Side-chain replacements in a nanobody against a phage baseplate plug protein

The starting design was a 116-residue nanobody (VHH), modelled against a phage baseplate plug family protein from Parasutterella, possibly a single domain of it.

Target: MKTYEIPLNSFAEEFNVEIQGVNYLLRTKWNEPLQEWTLDIGRSENDWLIRNLALVAGENLLQQYEHLKLGFGLIVVTDGDEKADPTETNLGTDSHLIVVTND

Starting design: EVQLVESGGGLVQAGGSLRLSCAASGSLSSFNTVGWYRQAPGKQRVVVASIIGEEFLMYSNSVKGRFTISRDNAKNTVYLQMNSLKPEDTAVYYCWLKKIMGPGYWGQGTQVTVSS

Modelled complex:
């Protein structure tokens, strides 16, 4: 089991990341009404697999998506209080998005 | 305490190529992420390309297929090969290194200007 950090920032962004040889398109957004960061995961702009996944600390964010057979997990860990969710300003600095693989 | 020196920027005609370099004063292997961001005038700094954990590649959608990130651990240098350049690629390009669950470090930037 290996862990990696996907480097995020406290602003909306969109990028491709290759995980275990498979390309994914990731997009982060701050949801002002709900006061949370969300993540969209797709294979392209025309093939979104997961939308508006809340970036919250604690459990594997992809637990309910095992039917997609992505082969990795995502967790959020926050410095100082691992149960704290990211704030509008600490995503990528104090709150970290971690990929868990079974290599 | 980690110093980053970017080079290779300049003025180039659309359709041309440039290769950016970022020399680090410390070992690149101590960082989870090595990569490049860019900031166009009046816009936010956004990701261009990164290498995560020495094996995962990350590219913004707008540069995928045209830009290639690479690294030379012996020289502690990160490269960005930029092909098929477009005027919208005009920006200051920043080298960026980040430790897993730790701080990130920015270079001072190198200007890339693509004329039509």
């Amino acid at each position: 089991m290996k862990t990696y950090e996907i480097p995020l920032n406290s602003f909306a962004e969109e990028f491709n990341v290759e995980i275990q040889g498979v390309n994914y398109l990731l997009r982060t957004k701050w949801n002002e009404p709900l006061q949370e960061w969300t993540l969209d995961i797709g294979r392209s702009e025309n093939d979104w697999l997961i939308r508006n996944l809340a970036l919250v600390a604690g459990e594997n964010l992809l637990q309910q998506y095992e039917h997609l057979k992505l082969g990795f997990g995502l967790i959020v860990v926050t410095d100082g209080d691992e149960k704290a969710d990211p704030t509008e300003t600490n995503l990528g600095t104090d709150s970290h998005l971690i990929v868990v693989t079974n290599d | 305490e980690v110093q980053l020196v970017e080079s290779g920027g300049g003025l180039v005609q659309a359709g041309g190529s440039l290769r950016l370099s970022c020399a680090a004063s410390g070992s690149l292997s101590s960082f989870n992420t090595v990569g490049w961001y860019r900031q166009a005038p009046g816009k936010q700094r956004v990701v261009v390309a990164s290498i995560i954990g020495e094996e995962f590649l990350m590219y913004s959608n707008s540069v995928k297929g045209r830009f290639t990130i690479s690294r030379d651990n012996a020289k502690n240098t990160v490269y960005l090969q930029m092909n098929s350049l477009k005027p919208e690629d005009t920006a200051v390009y920043y080298c960026w290194l980040k430790k897993i669950m730790g701080p990130g470090y920015w270079g001072q930037g190198t200007q890339v200007t693509v004329s039509s």

Numbering is sequential along each chain, not by an antibody scheme. Binder L57 and Y59 in CDR2 paired backbone to backbone with target strand residues E18 and N16, while CDR3 lay against target Y4, E5 and a patch formed by V77, H96 and I98. All structures and binding outcomes were computed, not measured. Each mutant was made from, and compared with, the best design so far, called the template.

(1) M58S, Y59F and K98N replaced binder residues that had, respectively, packed on target P7 and F15, paired with N16 and formed a salt bridge with E5. Together they were predicted to hinder binding greatly. The mutant could not be placed reliably on the target. Losing both hydrophobic bulk and a charge pair may have been responsible, but neither was tested alone.

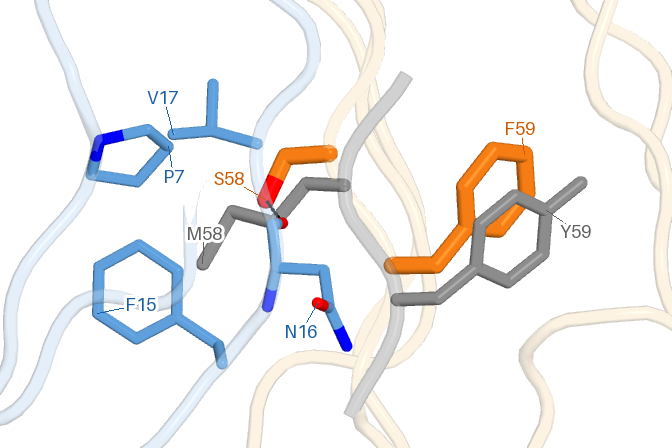
M58S and Y59F near target P7, F15, N16 and V17, with old side chains gray, new ones orange and target residues blue. These views use one predicted model apiece and draw its polar contacts as dashes; only those that persist from model to model count as bonds in the text.

(2) G53L, E55A and G102Y altered a glycine that grazed target Y4, a glutamate hydrogen-bonded to Y4 and a glycine with no persistent contact. The binder bearing them was predicted to underperform the template by a wide margin. No dependable pose emerged. Bulky replacements for glycine may have crowded or strained the loops.

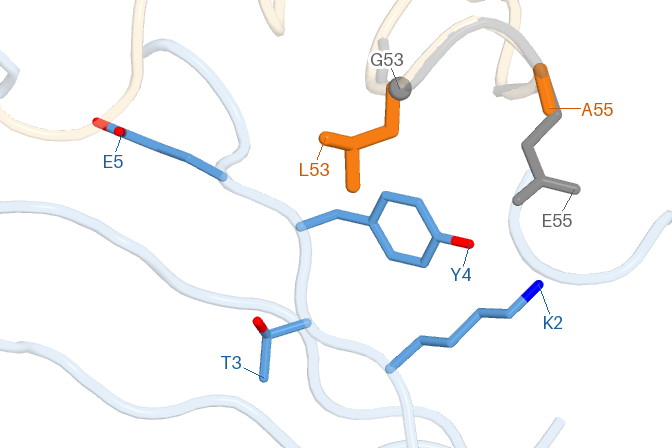
G53L and E55A, overlaid on the template's pose, near target K2, T3, Y4 and E5.

(3) F56L and Y59W changed the binder residues that packed on target Y4 and I19 and paired with N16. Per the model, they probably enhanced recognition greatly, and this mutant became the template. L56 kept both packing partners, while W59 retained the backbone bond and packed on target N16, E18 and N23. Binder K64 lost N16 and N23, and binder E55 gained a salt bridge with target K2. The broad indole plausibly covered the strand better, although its effect was not separated from that of F56L.

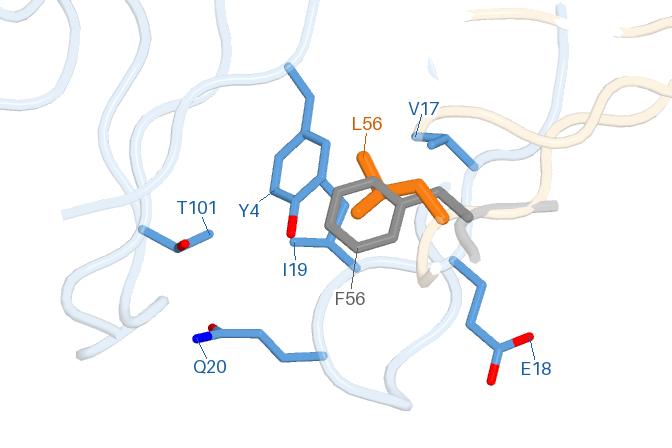
F56L near target Y4, V17, E18, I19 and Q20.

(4) M101L replaced a binder methionine that bonded through its backbone to target E5 and packed on V77, H96 and I98. The mutant was flagged as probably looser than the template. L101 kept E5 and H96 but lost V77 and I98, and binder V46 left target F11. The shorter, branched leucine apparently could not span the patch.

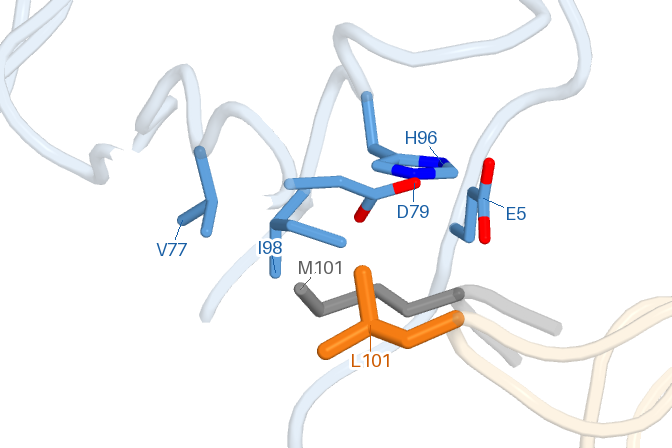
M101L near target E5, V77, D79, H96 and I98.

(5) I52P replaced a CDR2 isoleucine that packed on target Y4. For this binder, the replacement was predicted to help binding, and it was carried forward. P52 only brushed target Y4, E5 and P7. However, binder E54 took over the K2 salt bridge from E55 and packed on Y4, while E55 paired its backbone with target Q20. Proline may therefore have acted by reshaping the loop.

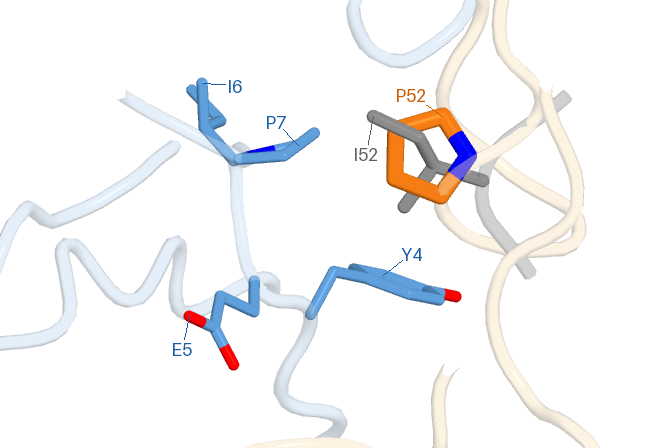
I52P near target Y4, E5, I6 and P7.

(6) L56M replaced a binder leucine that now packed on target Y4, V17, I19 and V99. The binder bearing it fell far below the template in predicted binding. M56 exchanged V17 for I6, and binder E54 and E55 both lost their hold on Y4. In this proline-containing loop, methionine seemed to unsettle its neighbors.

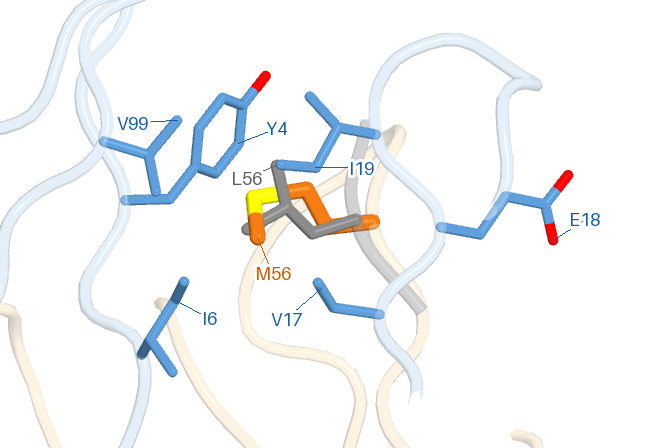
L56M near target Y4, I6, V17, E18, I19 and V99.

(7) I100M changed a CDR3 residue that packed on target T3, Y4 and I98. Per the model, it probably left recognition intact, and the template was kept. M100 met the same partners, although binder K98 stopped packing on target E5. This site appeared to accept either hydrophobic shape.

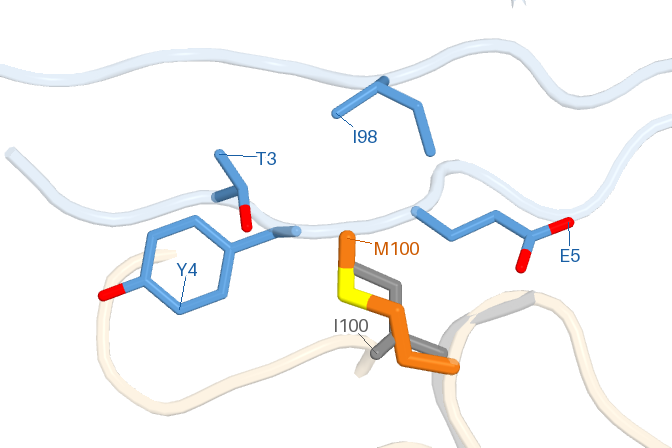
I100M near target T3, Y4, E5 and I98.

(8) P52I, L56M and W96V replaced the binder proline skimming target Y4, E5 and P7, the leucine on Y4, V17, I19 and V99, and a tryptophan on P7. The combination was flagged as probably tighter and became the template. I52 packed on Y4 and M56 on Y4 and I19, whereas V96 made no lasting contact. Binder T33 reached P7 and N32 engaged E5, while binder E54 lost K2 and Y4 and E55 stopped packing on Y4. Removing the tryptophan may have let CDR1 settle closer. No replacement could be credited alone, but the contrast with mutant 6 suggested that the effect of M56 depended on its surroundings.

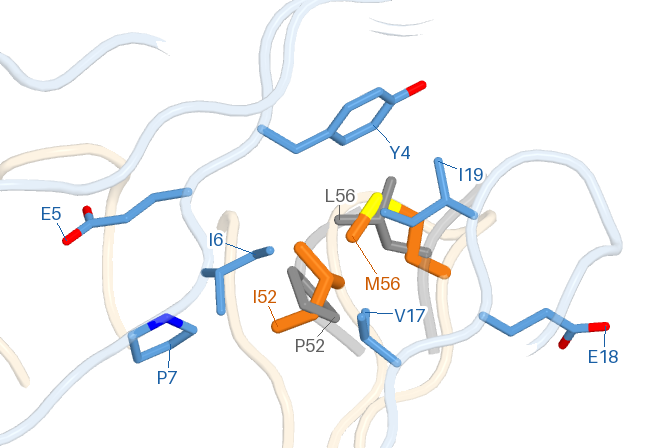
L56M and P52I near target Y4, E5, I6, P7, V17, E18 and I19.

(9) N32H and I100A changed the binder asparagine bonded to the backbone of target E5 and the isoleucine on T3, Y4 and I98. They were predicted to hinder binding severely. H32 kept the bond and added packing on Y4, but A100 merely grazed E5. Binder T33 lost target P7, while M56 gained V17. Alanine may have been too small, or histidine may have displaced CDR1.

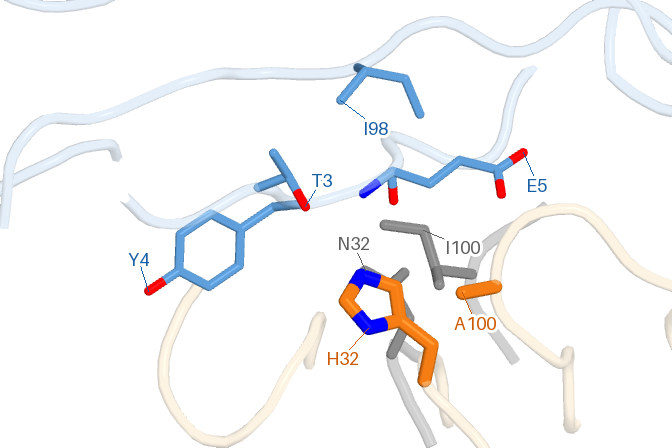
N32H and I100A near target T3, Y4, E5 and I98.

(10) E55K reversed the charge of a binder residue that formed a salt bridge with target K2 and a hydrogen bond with Y4. The binder bearing it was predicted to perform like the template and was not adopted. K55 had no stable partner, implying that these polar contacts contributed little, perhaps because water competes for them.

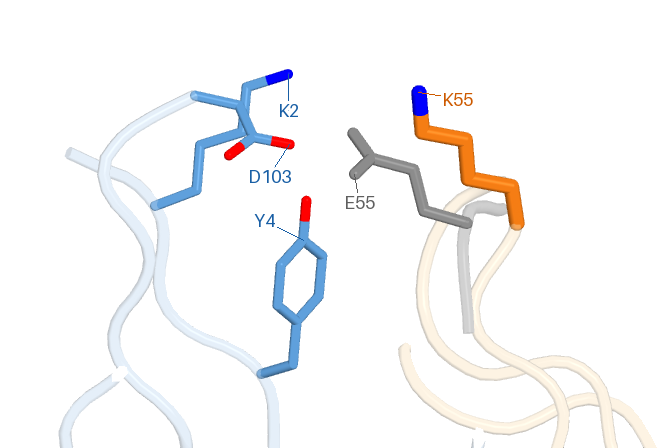
E55K near target K2, Y4 and D103.

(11) E55M and I100P replaced that same glutamate and the binder isoleucine on target T3, Y4 and I98. Per the model, they probably impaired recognition. M55 packed on target Y4 and Q20 and paired with the Q20 backbone, and binder M56 and L57 gained packing. P100, however, scarcely reached E5, and binder N32 and T33 lost target E5 and P7. Since position 55 had tolerated lysine, proline was the likelier cause.

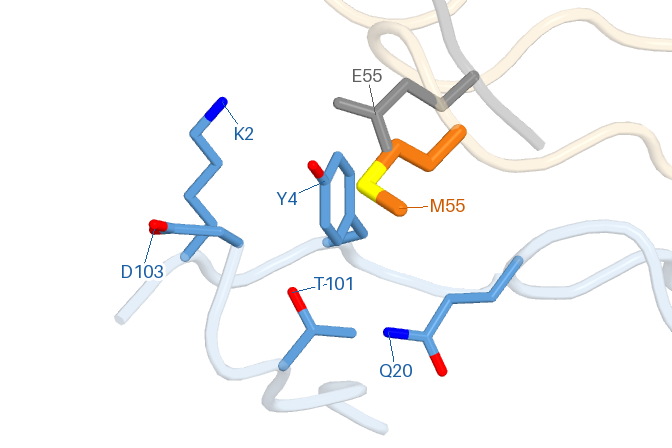
E55M near target K2, Y4, Q20, T101 and D103.

(12) T33K and L57N changed the binder threonine on target P7 and the leucine paired with the E18 backbone. The mutant was flagged as probably far looser than the template. Both contacts survived, N57 added a hydrogen bond to E18 and binder W59 reached target V17, while binder I100 lost target I98. These small shifts did not explain the decline, although a long, charged lysine may be poorly accommodated beside P7.

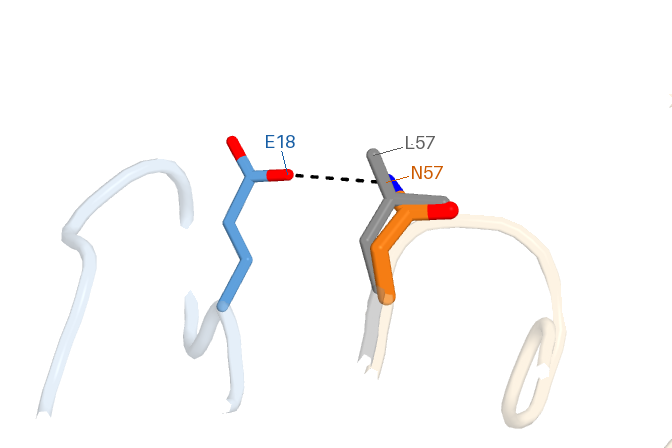
L57N beside target E18.

(13) I100V shortened the binder side chain resting on target T3, Y4 and I98. For this binder, the replacement was predicted to be binding-neutral and was not retained. V100 touched E5 and I98 only lightly. Full packing here thus seemed dispensable, and its loss alone was unlikely to explain mutants 9 and 11.

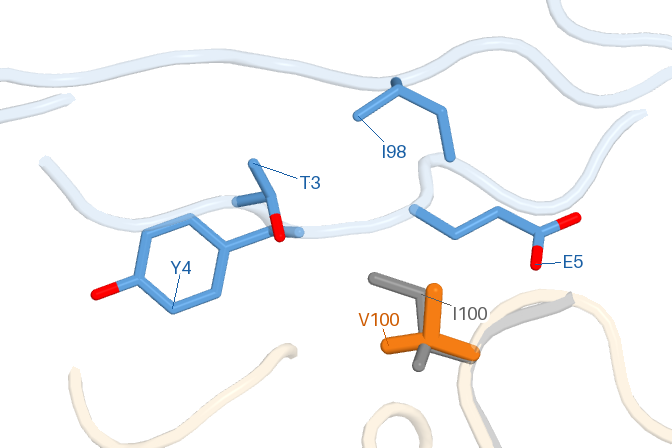
I100V near target T3, Y4, E5 and I98.

(14) E55Q, K99R and I100L replaced the binder glutamate on target K2 and Y4, a lysine grazing E5, and the isoleucine on T3, Y4 and I98. The binder bearing them was expected to match the template, which was kept. Q55 brushed target E18, R99 remained marginal and L100 packed on Y4 and E5. The result again suggested that the salt bridge was optional and that position 100 accepted several hydrophobic residues.

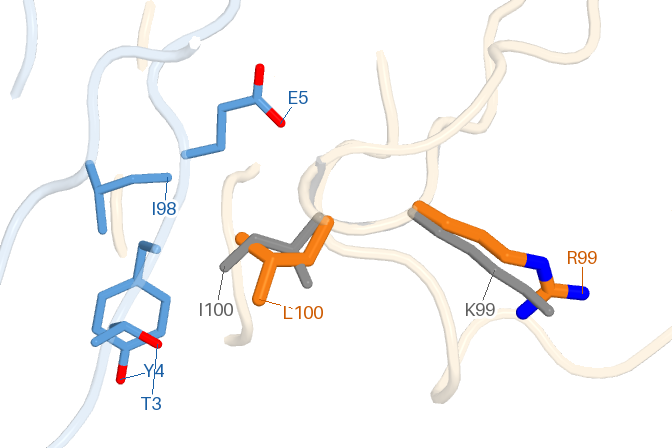
I100L and K99R near target T3, Y4, E5 and I98.

(15) L57A trimmed the binder residue whose backbone paired with target E18. Per the model, it probably left recognition unchanged, and the template stood. The pairing persisted, binder E55 packed on target Y4, and M56 reached target I6 and V99. A main-chain bond presumably had little need of the leucine side chain.

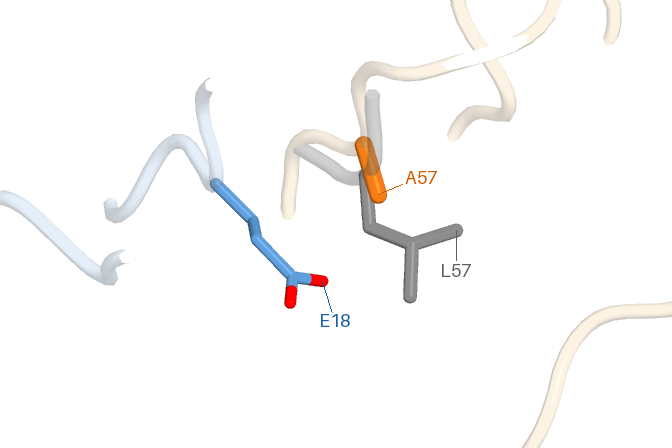
L57A beside target E18.

(16) L57R placed a positive charge at the same binder position, paired with target E18. The mutant was flagged as probably indistinguishable from the template and was not adopted. R57 kept the backbone bond without forming a salt bridge, and binder M56 gained target V99. The tolerance of both alanine and arginine pointed toward T33K in mutant 12, although asparagine was never tested alone.

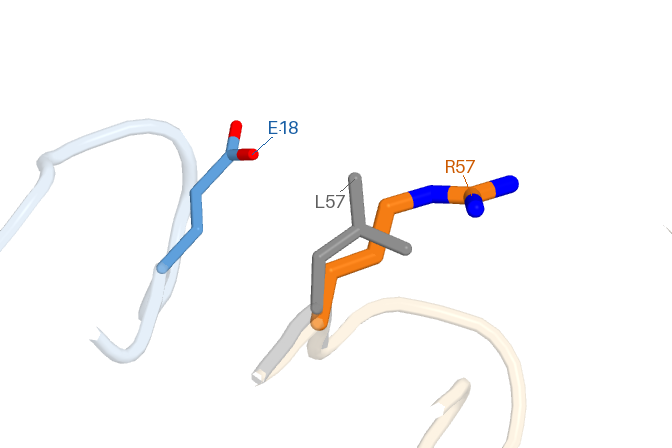
L57R beside target E18.

The best design overall was mutant 8, which differed from the start by F56M, Y59W and W96V. Its interface was modelled with confidence, and its predicted binding was far better than that of the starting design.

Final design: EVQLVESGGGLVQAGGSLRLSCAASGSLSSFNTVGWYRQAPGKQRVVVASIIGEEMLMWSNSVKGRFTISRDNAKNTVYLQMNSLKPEDTAVYYCVLKKIMGPGYWGQGTQVTVSS

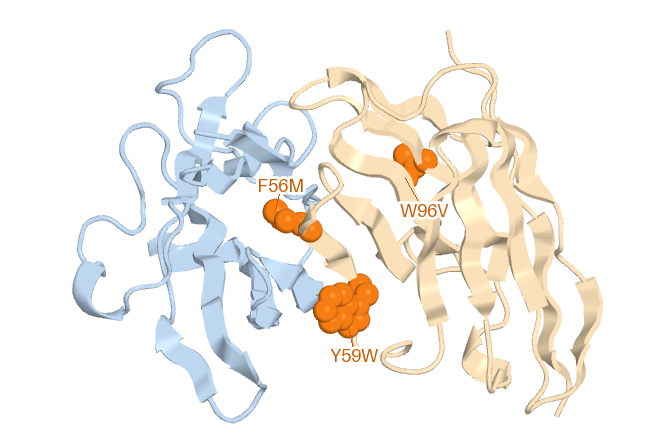
The final complex, with the target pale blue, the binder pale orange and side chains that differ from the start as orange spheres.

For this target, the predictions favored backbone pairing from binder positions 57 and 59 to target E18 and N16, reinforced by hydrophobic packing. The best design had a broad aromatic at 59 over target N16, E18 and N23, methionine at 58 on I6, P7 and F15, and a long, unbranched methionine at 101 spanning V77, H96 and I98. Position 56 suited leucine or methionine against target Y4 and I19, depending on the surrounding residues. Binder N32, T33 and K98 held target E5 and P7, and mutants altering them fared much worse in the predictions, though always alongside other replacements. Positions 55 and 57 tolerated varied side chains, and 100 accepted medium or large aliphatic ones. The predictions argued against leucine at 101 and methionine at 56 in the P52 template and, less certainly, against alanine or proline at 100 and bulky replacements for glycines 53 and 102.